User: The target is a mobile element protein from Gammaproteobacteria: MAHIRIRPNGRIQFDIHIFGVRFREGTKMVATPKNLNKAKAMLKRINAEIALGTFEYRDYFPKSNKVKRFEELQRAKHPDRLYPYFDDFATQWYQRQLSKWKNSYKGTVRNNLERYLFPEFGNTLVNEITLSQVEFFRQSLMEDMKPDGTKRLSNRRINNILWPLVAIVSLASDEFKFEYPLRQYKALKEEKANSKPLTVQEVKRFLDAVDINWRDYFILRFWTGMRSCEIHALKWQISTLNIA

The starting design is a 65-residue minibinder: HSELDEVARQLRELLRQLDGEERREYMRELMEIVENALEEGFSVEEFIEELEMFIDEMRDFIASR

Co-folded model of the target and the binder:
């Protein structure tokens, strides 16, 4: 916050409160109506820039002996509020998306964030994520092998893990006004699957093999299947009661 | 003999190593994965990929206790 004060000698002073410090900048401007109008216009600009986190003392008072102190405090007080950490912004992004997604997709995206993206990028400021970092991480996923020497993750799975990162950083670059770093990012080429979608019959066989009583679960689902969003709430309650 | 059958056997073995509330919690999460796969139209391969991640999580949990 900044204010104007008229000193006892009749000259205009700017009082600027920032970083928990008070800067008093005297000027040579005598407090005439014309000079007061100029100072008020300047004050309005200063206060707008303080609110945006873009205020630079040197831009307004380049010859002031206070410029060095301001810039030392500014450097010591890195403005974390200007750029959030990836995990904080991604959590906000996820909450914004919940009304748009089916419940199943929410779970998939949350898993990708928690298992893959937060461990790698969560403590990185959104403006500090680089294309090289993302490509390096993608390479590490491609090189992850099962004990039998086959890839653990398909290119499709890797692309699905990484798309939330691309979307989140794109939104952050627009919202916090930094250069979008992933413009040249290209997803991996996916194999065309000849596999059919998973069938209910395949799921039943799978659950029998795991030794899970699926009959009560799917009877409720099929009975109320025309309203899948309502069944998800009931399903959670019934699943906690029935599986012992 | 499919890869899905093998994943099912691994899950069965891991669930038997859990007791009480742990087993119920992981079974609940497994049913979530199954529901998501059906609603999103996953292929068998995509479903197996999700299940293998879930198995890794279970193994890490068991190893850590």
């Amino acid at each position: 916050m900044a204010h104007i004060r008229i000193r006892p000698n009749g000259r205009i002073q700017f009082d600027i409160h920032i970083f928990g410090v008070r800067f008093r900048e005297g000027t040579k401007m005598v407090a005439t109506p014309k000079n007061l109008n100029k100072a008020k216009a300047m004050l309005k600009r200063i206060n707008a820039e303080i609110a945006l986190g873009t205020f630079e003392y040197r831009d307004y008072f380049p010859k002031s002996n206070k410029v060095k102190r301001f810039e030392e405090l500014q450097r010591a007080k890195h403005p974390d509020r200007l750029y959030p950490y990836f995990d904080d912004f991604a959590t906000q992004w996820y909450q914004r998306q919940l009304s748009k997604w089916k419940n199943s997709y929410k779970g998939t995206v949350r898993n990708n964030l928690e298992r893959y993206l937060f461990p790698e990028f969560g403590n990185t400021l959104v403006n500090e994520i680089t294309l090289s970092q993302v490509e390096f991480f993608r390479q590490s996923l491609m090189e992850d092998m099962k004990p039998d020497g086959t890839k653990r993750l398909s290119n499709r799975r890797i692309n699905n893990i990484l798309w939330p990162l691309v979307a989140i950083v794109s939104l952050a670059s627009d919202e916090f006004k930094f250069e979008y770093p992933l413009r040249q990012y290209k997803a991996l080429k996916e194999e065309k699957a000849n596999s059919k979608p998973l069938t209910v019959q395949e799921v039943k066989r799978f659950l029998d093999a795991v030794d899970i009583n699926w009959r009560d679960y799917f009877i409720l689902r099929f009975w109320t299947g025309m309203r899948s969003c309502e069944i998800h709430a009931l399903k959670w309650q019934i699943s906690t009661l029935n599986i012992a | 003999h499919s890869e899905l059958d093998e994943v099912a056997r691994q899950l069965r073995e891991l669930l038997r190593q859990l007791d009480g509330e742990e087993r119920r919690e992981y079974m609940r999460e497994l049913m979530e994965i199954v529901e998501n796969a059906l609603e999103e139209g996953f292929s068998v391969e995509e479903f197996i990929e999700e299940l293998e991640m879930f198995i890794d999580e279970m193994r890490d949990f068991i190893a850590s206790r």

Where do they meet?

Model: All structures and binding outcomes here are computed predictions, not experimental measurements. The binder has three helices. Helices 1 and 2 cover a hydrophobic patch around target F206, L207 and V210, while acidic side chains on helix 3 face target R115, R156 and R157. This design is the current lead until a candidate outranks it.

User: What does E29D+E45S do?

Model: It ranks about level with the start. The shorter side chains give up a salt bridge to target R115 and a hydrogen bond to target S195, which suggests neither is essential.

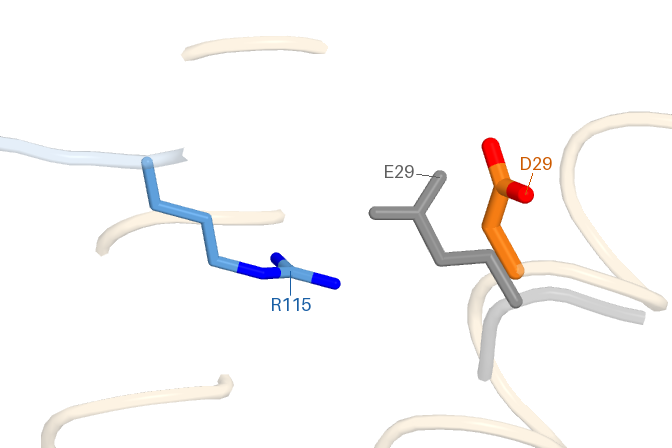
E29D beside target R115, with the old side chain gray, the new one orange and target residues blue. Only one of the repeated predictions is pictured each time, with dashes for its possible hydrogen bonds; the text counts only contacts that most of the models share.

User: And E39H+E45V+M53L?

Model: The calculation has no preference. Binder positions 39 and 45 lose touch with target S104 and S195. In helix 3, leucine keeps methionine's contact with target Y116 but not with R157.

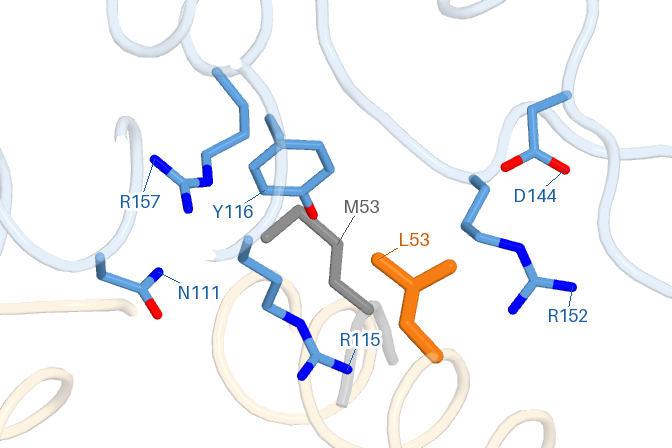
M53L near target Y116 and R157.

User: How about M27R+E35Q+L38T in helix 2?

Model: Neither a gain nor a loss is predicted. Binder R27 still meets target I212, neutral Q35 gives up the salt bridge to target R221, and the smaller T38 trades target V200, V203 and F218 for F222.

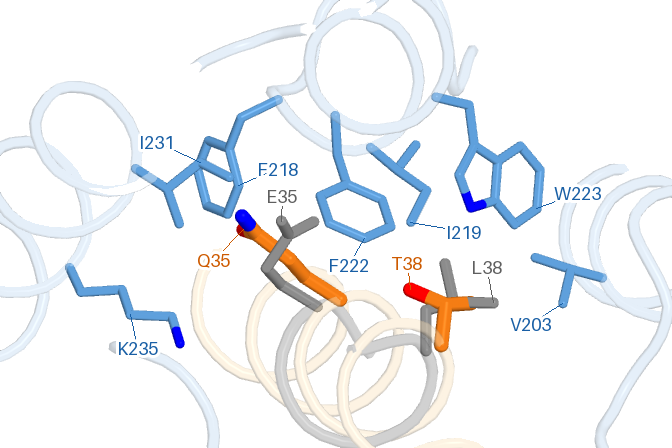
E35Q+L38T among target V203, F218 and F222.

User: What about E40V+G41F?

Model: This candidate ties with the current lead. Valine cannot keep glutamate's hydrogen bond to target S104, and the new loop phenylalanine only grazes target R156. The binder shifts without apparent benefit.

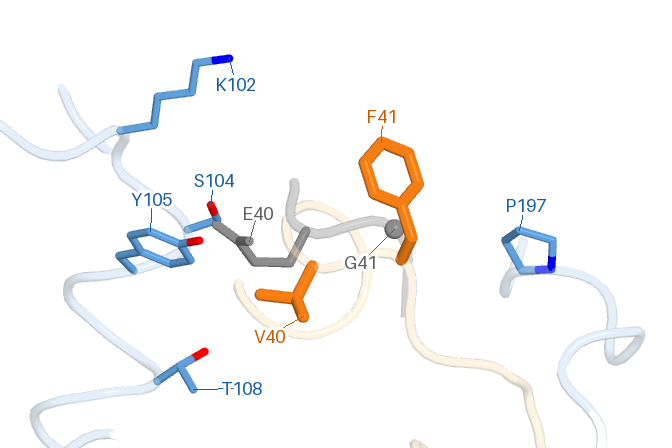
E40V+G41F near target S104, T108 and P197.

User: Does E40D+E46D matter?

Model: The ranking is essentially unchanged. Both acids shorten by one carbon. Binder D40 still rests against target S104, without the hydrogen bond, and binder D46 retains the salt bridge to target R156.

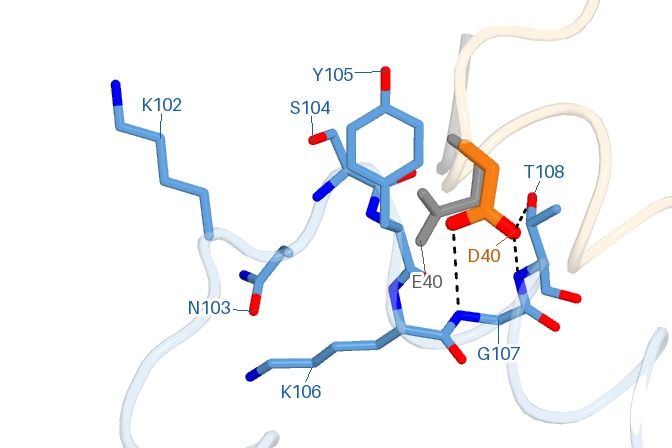
E40D beside target S104 and its neighbors.

User: What happens with V34F+E35M?

Model: It is disfavored by the calculation. In the current lead, V34 sits against target L207, while E35 bonds with target Y217 and R221. The candidate cannot be placed reliably, so its contacts offer no explanation. Crowding by phenylalanine is possible, but neither change is tested alone.

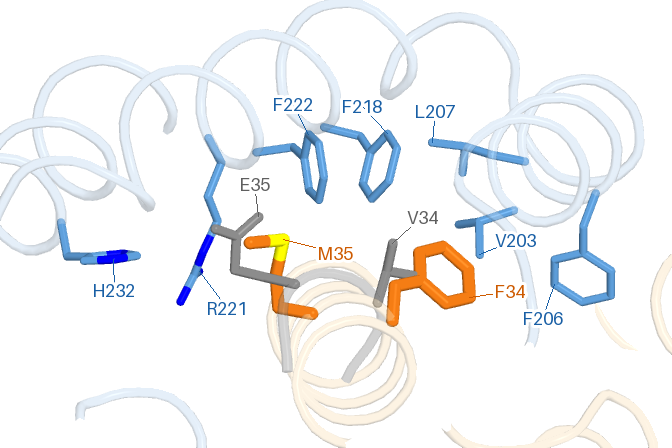
V34F+E35M near target L207, F218 and R221.

User: And E46Q+D56E in helix 3?

Model: It comes out even by the score. Binder Q46 loses the salt bridge to target R156, but binder E49 and E50 pair with that arginine, perhaps compensating. The longer acid at 56 switches from target R152 to R115.

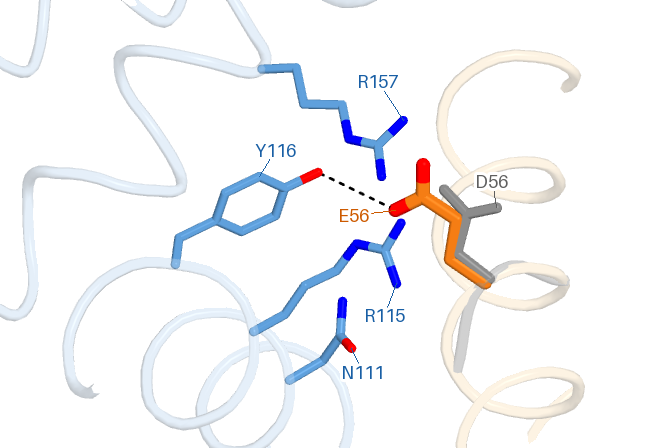
D56E near target R115, with the old binder laid onto the new pose.

User: How does M53S+D56M fare?

Model: About the same, so the start remains the current lead. Small S53 loses most of methionine's contact with target Y116 and R157. Binder position 56 exchanges its salt bridge to target R152 for uncharged contact with target R115.

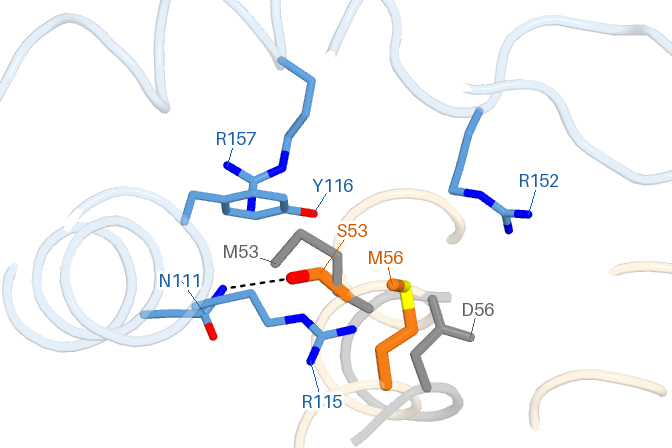
M53S+D56M among target R115, Y116, R152 and R157.

User: What about R28E+E29Q+M53Q?

Model: This candidate ranks better and becomes the current lead. Binder position 28, previously without a steady partner, now brushes target Y217, L220 and R221. Binder Q29 leaves target R115 for N103 and S104, and binder Q53 stays against target R157 but leaves Y116. The whole binder shifts, bringing its R24 to target Y217 and its M27 to target W214. Replacing a positive charge near target R221 may help, though no single change can be credited.

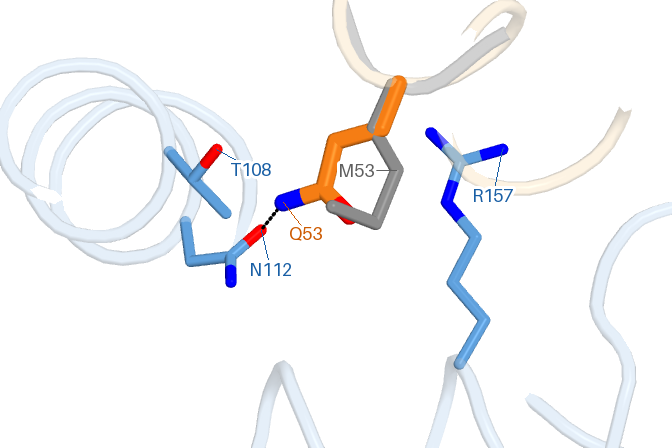
M53Q near target T108, N112 and R157, with the old binder laid onto the new pose.

User: What does L4F+E57T do on that background?

Model: It makes no clear difference and is not kept. In helix 1, the larger F4 reaches target L198 and E202 as well as F206. In helix 3, short T57 loses glutamate's hydrogen bonds to target T108. The effects may cancel, or both may be small.

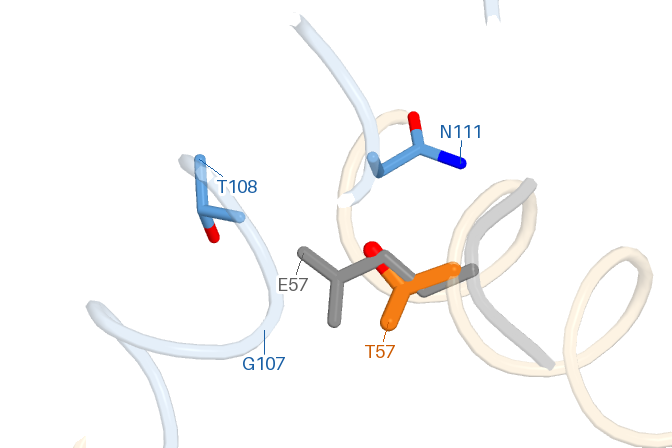
E57T beside target G107, T108 and N111.

User: And R24V+E49S?

Model: That is a predicted loss. Binder V24 no longer reaches target Y217, and binder S49 forfeits both a hydrogen bond to target S154 and a salt bridge to target R156. The binder shifts and finds other contacts, which apparently do not make up for these.

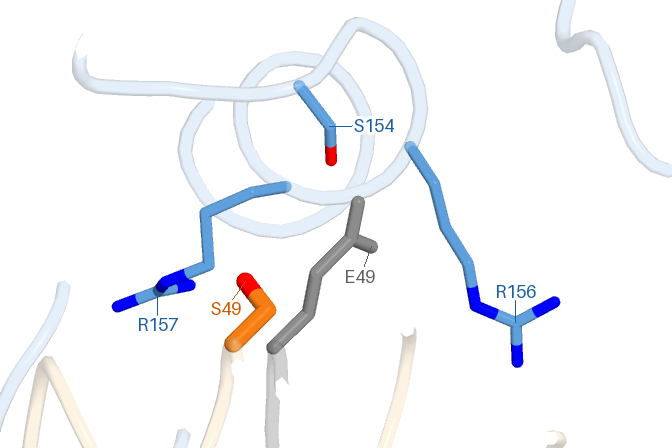
E49S near target S154, R156 and R157.

User: How does R12K+N36D compare?

Model: It is expected to be a stronger binder and takes over as the current lead. Lysine preserves arginine's contact with target V210. In helix 2, N36 only skimmed target K102, whereas the similarly sized but charged D36 forms a salt bridge with it. Binder E28 also pairs with target R221. Better charge matching is a plausible cause, although the two changes are not separated.

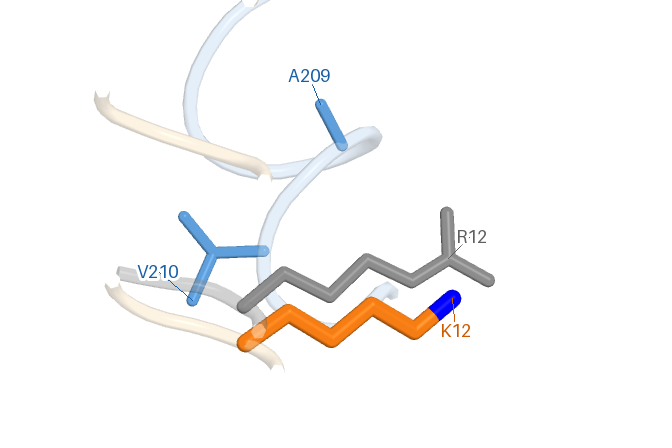
R12K beside target A209 and V210.

User: What about E46Y+D56E?

Model: The calculation favors it, making it the current lead. Binder position 46 remains peripheral, with tyrosine just brushing target R156 and A193. Where binder D56 merely lay against target R115, E56 forms salt bridges with target R115 and R157 and hydrogen bonds with target N111 and Y116. The extra reach seems useful here. However, D56E gave no gain alongside E46Q on the starting design, so the benefit may depend on the intervening changes or on Y46.

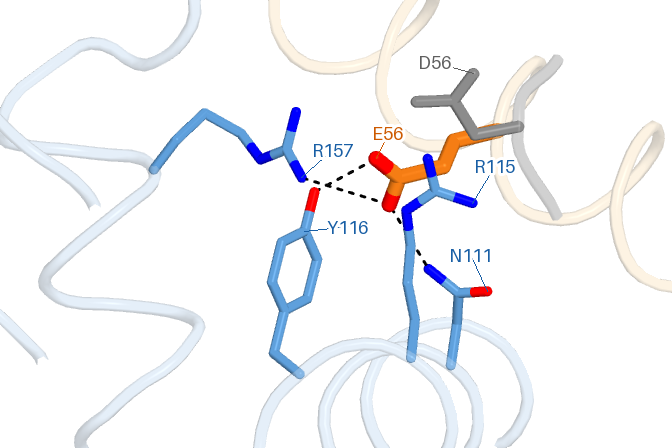
D56E among target N111, R115, Y116 and R157.

User: What happens with E32Y+V34M+D60Q?

Model: It is far inferior by the score. Binder Y32 loses glutamate's hydrogen bonds to target S104, and neutral Q60 loses the salt bridge to target R115. Binder M34 touches more of the hydrophobic patch, adding target V203 and F206, while binder Q29 comes away from target N103 and S104. The added bulk may unsettle helix 2, or the lost polar bonds may dominate.

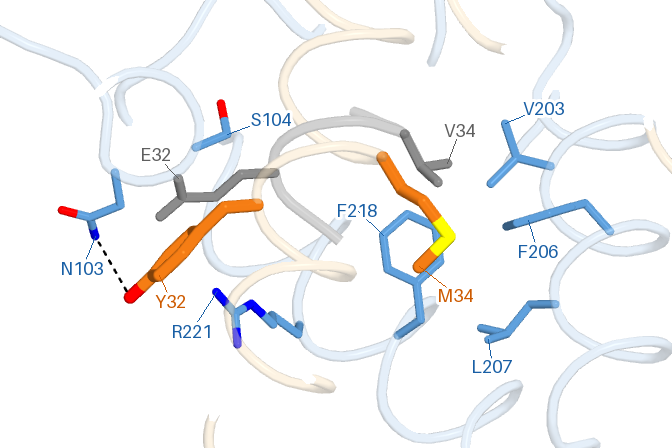
E32Y+V34M near target S104, F206, L207 and R221.

User: And M27A+F42W+Y46D?

Model: It ranks worse, so the current lead stands. Binder A27 loses methionine's contact with target W214, a possible cause. In the loop, W42 keeps the backbone hydrogen bond to target L198, and binder D46, like the tyrosine, only grazes target R156. The contacts show no clear penalty for those two changes, but cannot rule one out.

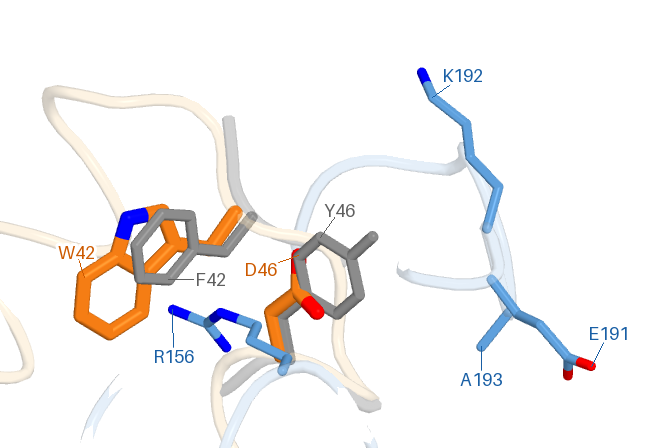
F42W+Y46D near target R156 and A193.

User: Which design is best overall, and what does this target want?

Model: The best carries R12K+R28E+E29Q+N36D+E46Y+M53Q+D56E and ranks far better than the start, with a confidently predicted interface. Its sequence is: HSELDEVARQLKELLRQLDGEERREYMEQLMEIVEDALEEGFSVEYFIEELEQFIEEMRDFIASR

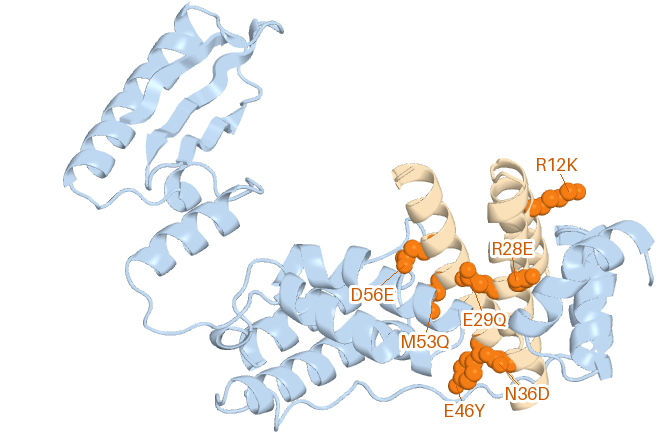
The final complex, with the target pale blue, the binder pale orange and side chains that differ from the start as orange spheres.

The predictions favor a hydrophobic face bordered by well-placed acids. Binder L4, A8, L11, L30, F47 and L51 surround target F206. Binder M31, V34 and L38 cover the patch around target V203, L207 and F218, and binder M27 reaches target W214. The binder's loop holds target L198 through the backbone of F42.

In helix 2, the favored arrangement pairs Q29 and E32 with target S104, E35 with target R221, and D36 with target K102. In helix 3, the acids E49, E50, E56 and D60 meet the target's R115, R156 and R157, supported by hydrogen bonds from binder Q53 and E57. Binder positions 39, 40 and 45 tolerate substitution, at least in the starting design.

The predictions argue against enlarging binder V34, trimming R24, M27 or E49, and removing the acids at 32 and 60. Each of those changes came with others, so these cautions are inferences from combinations.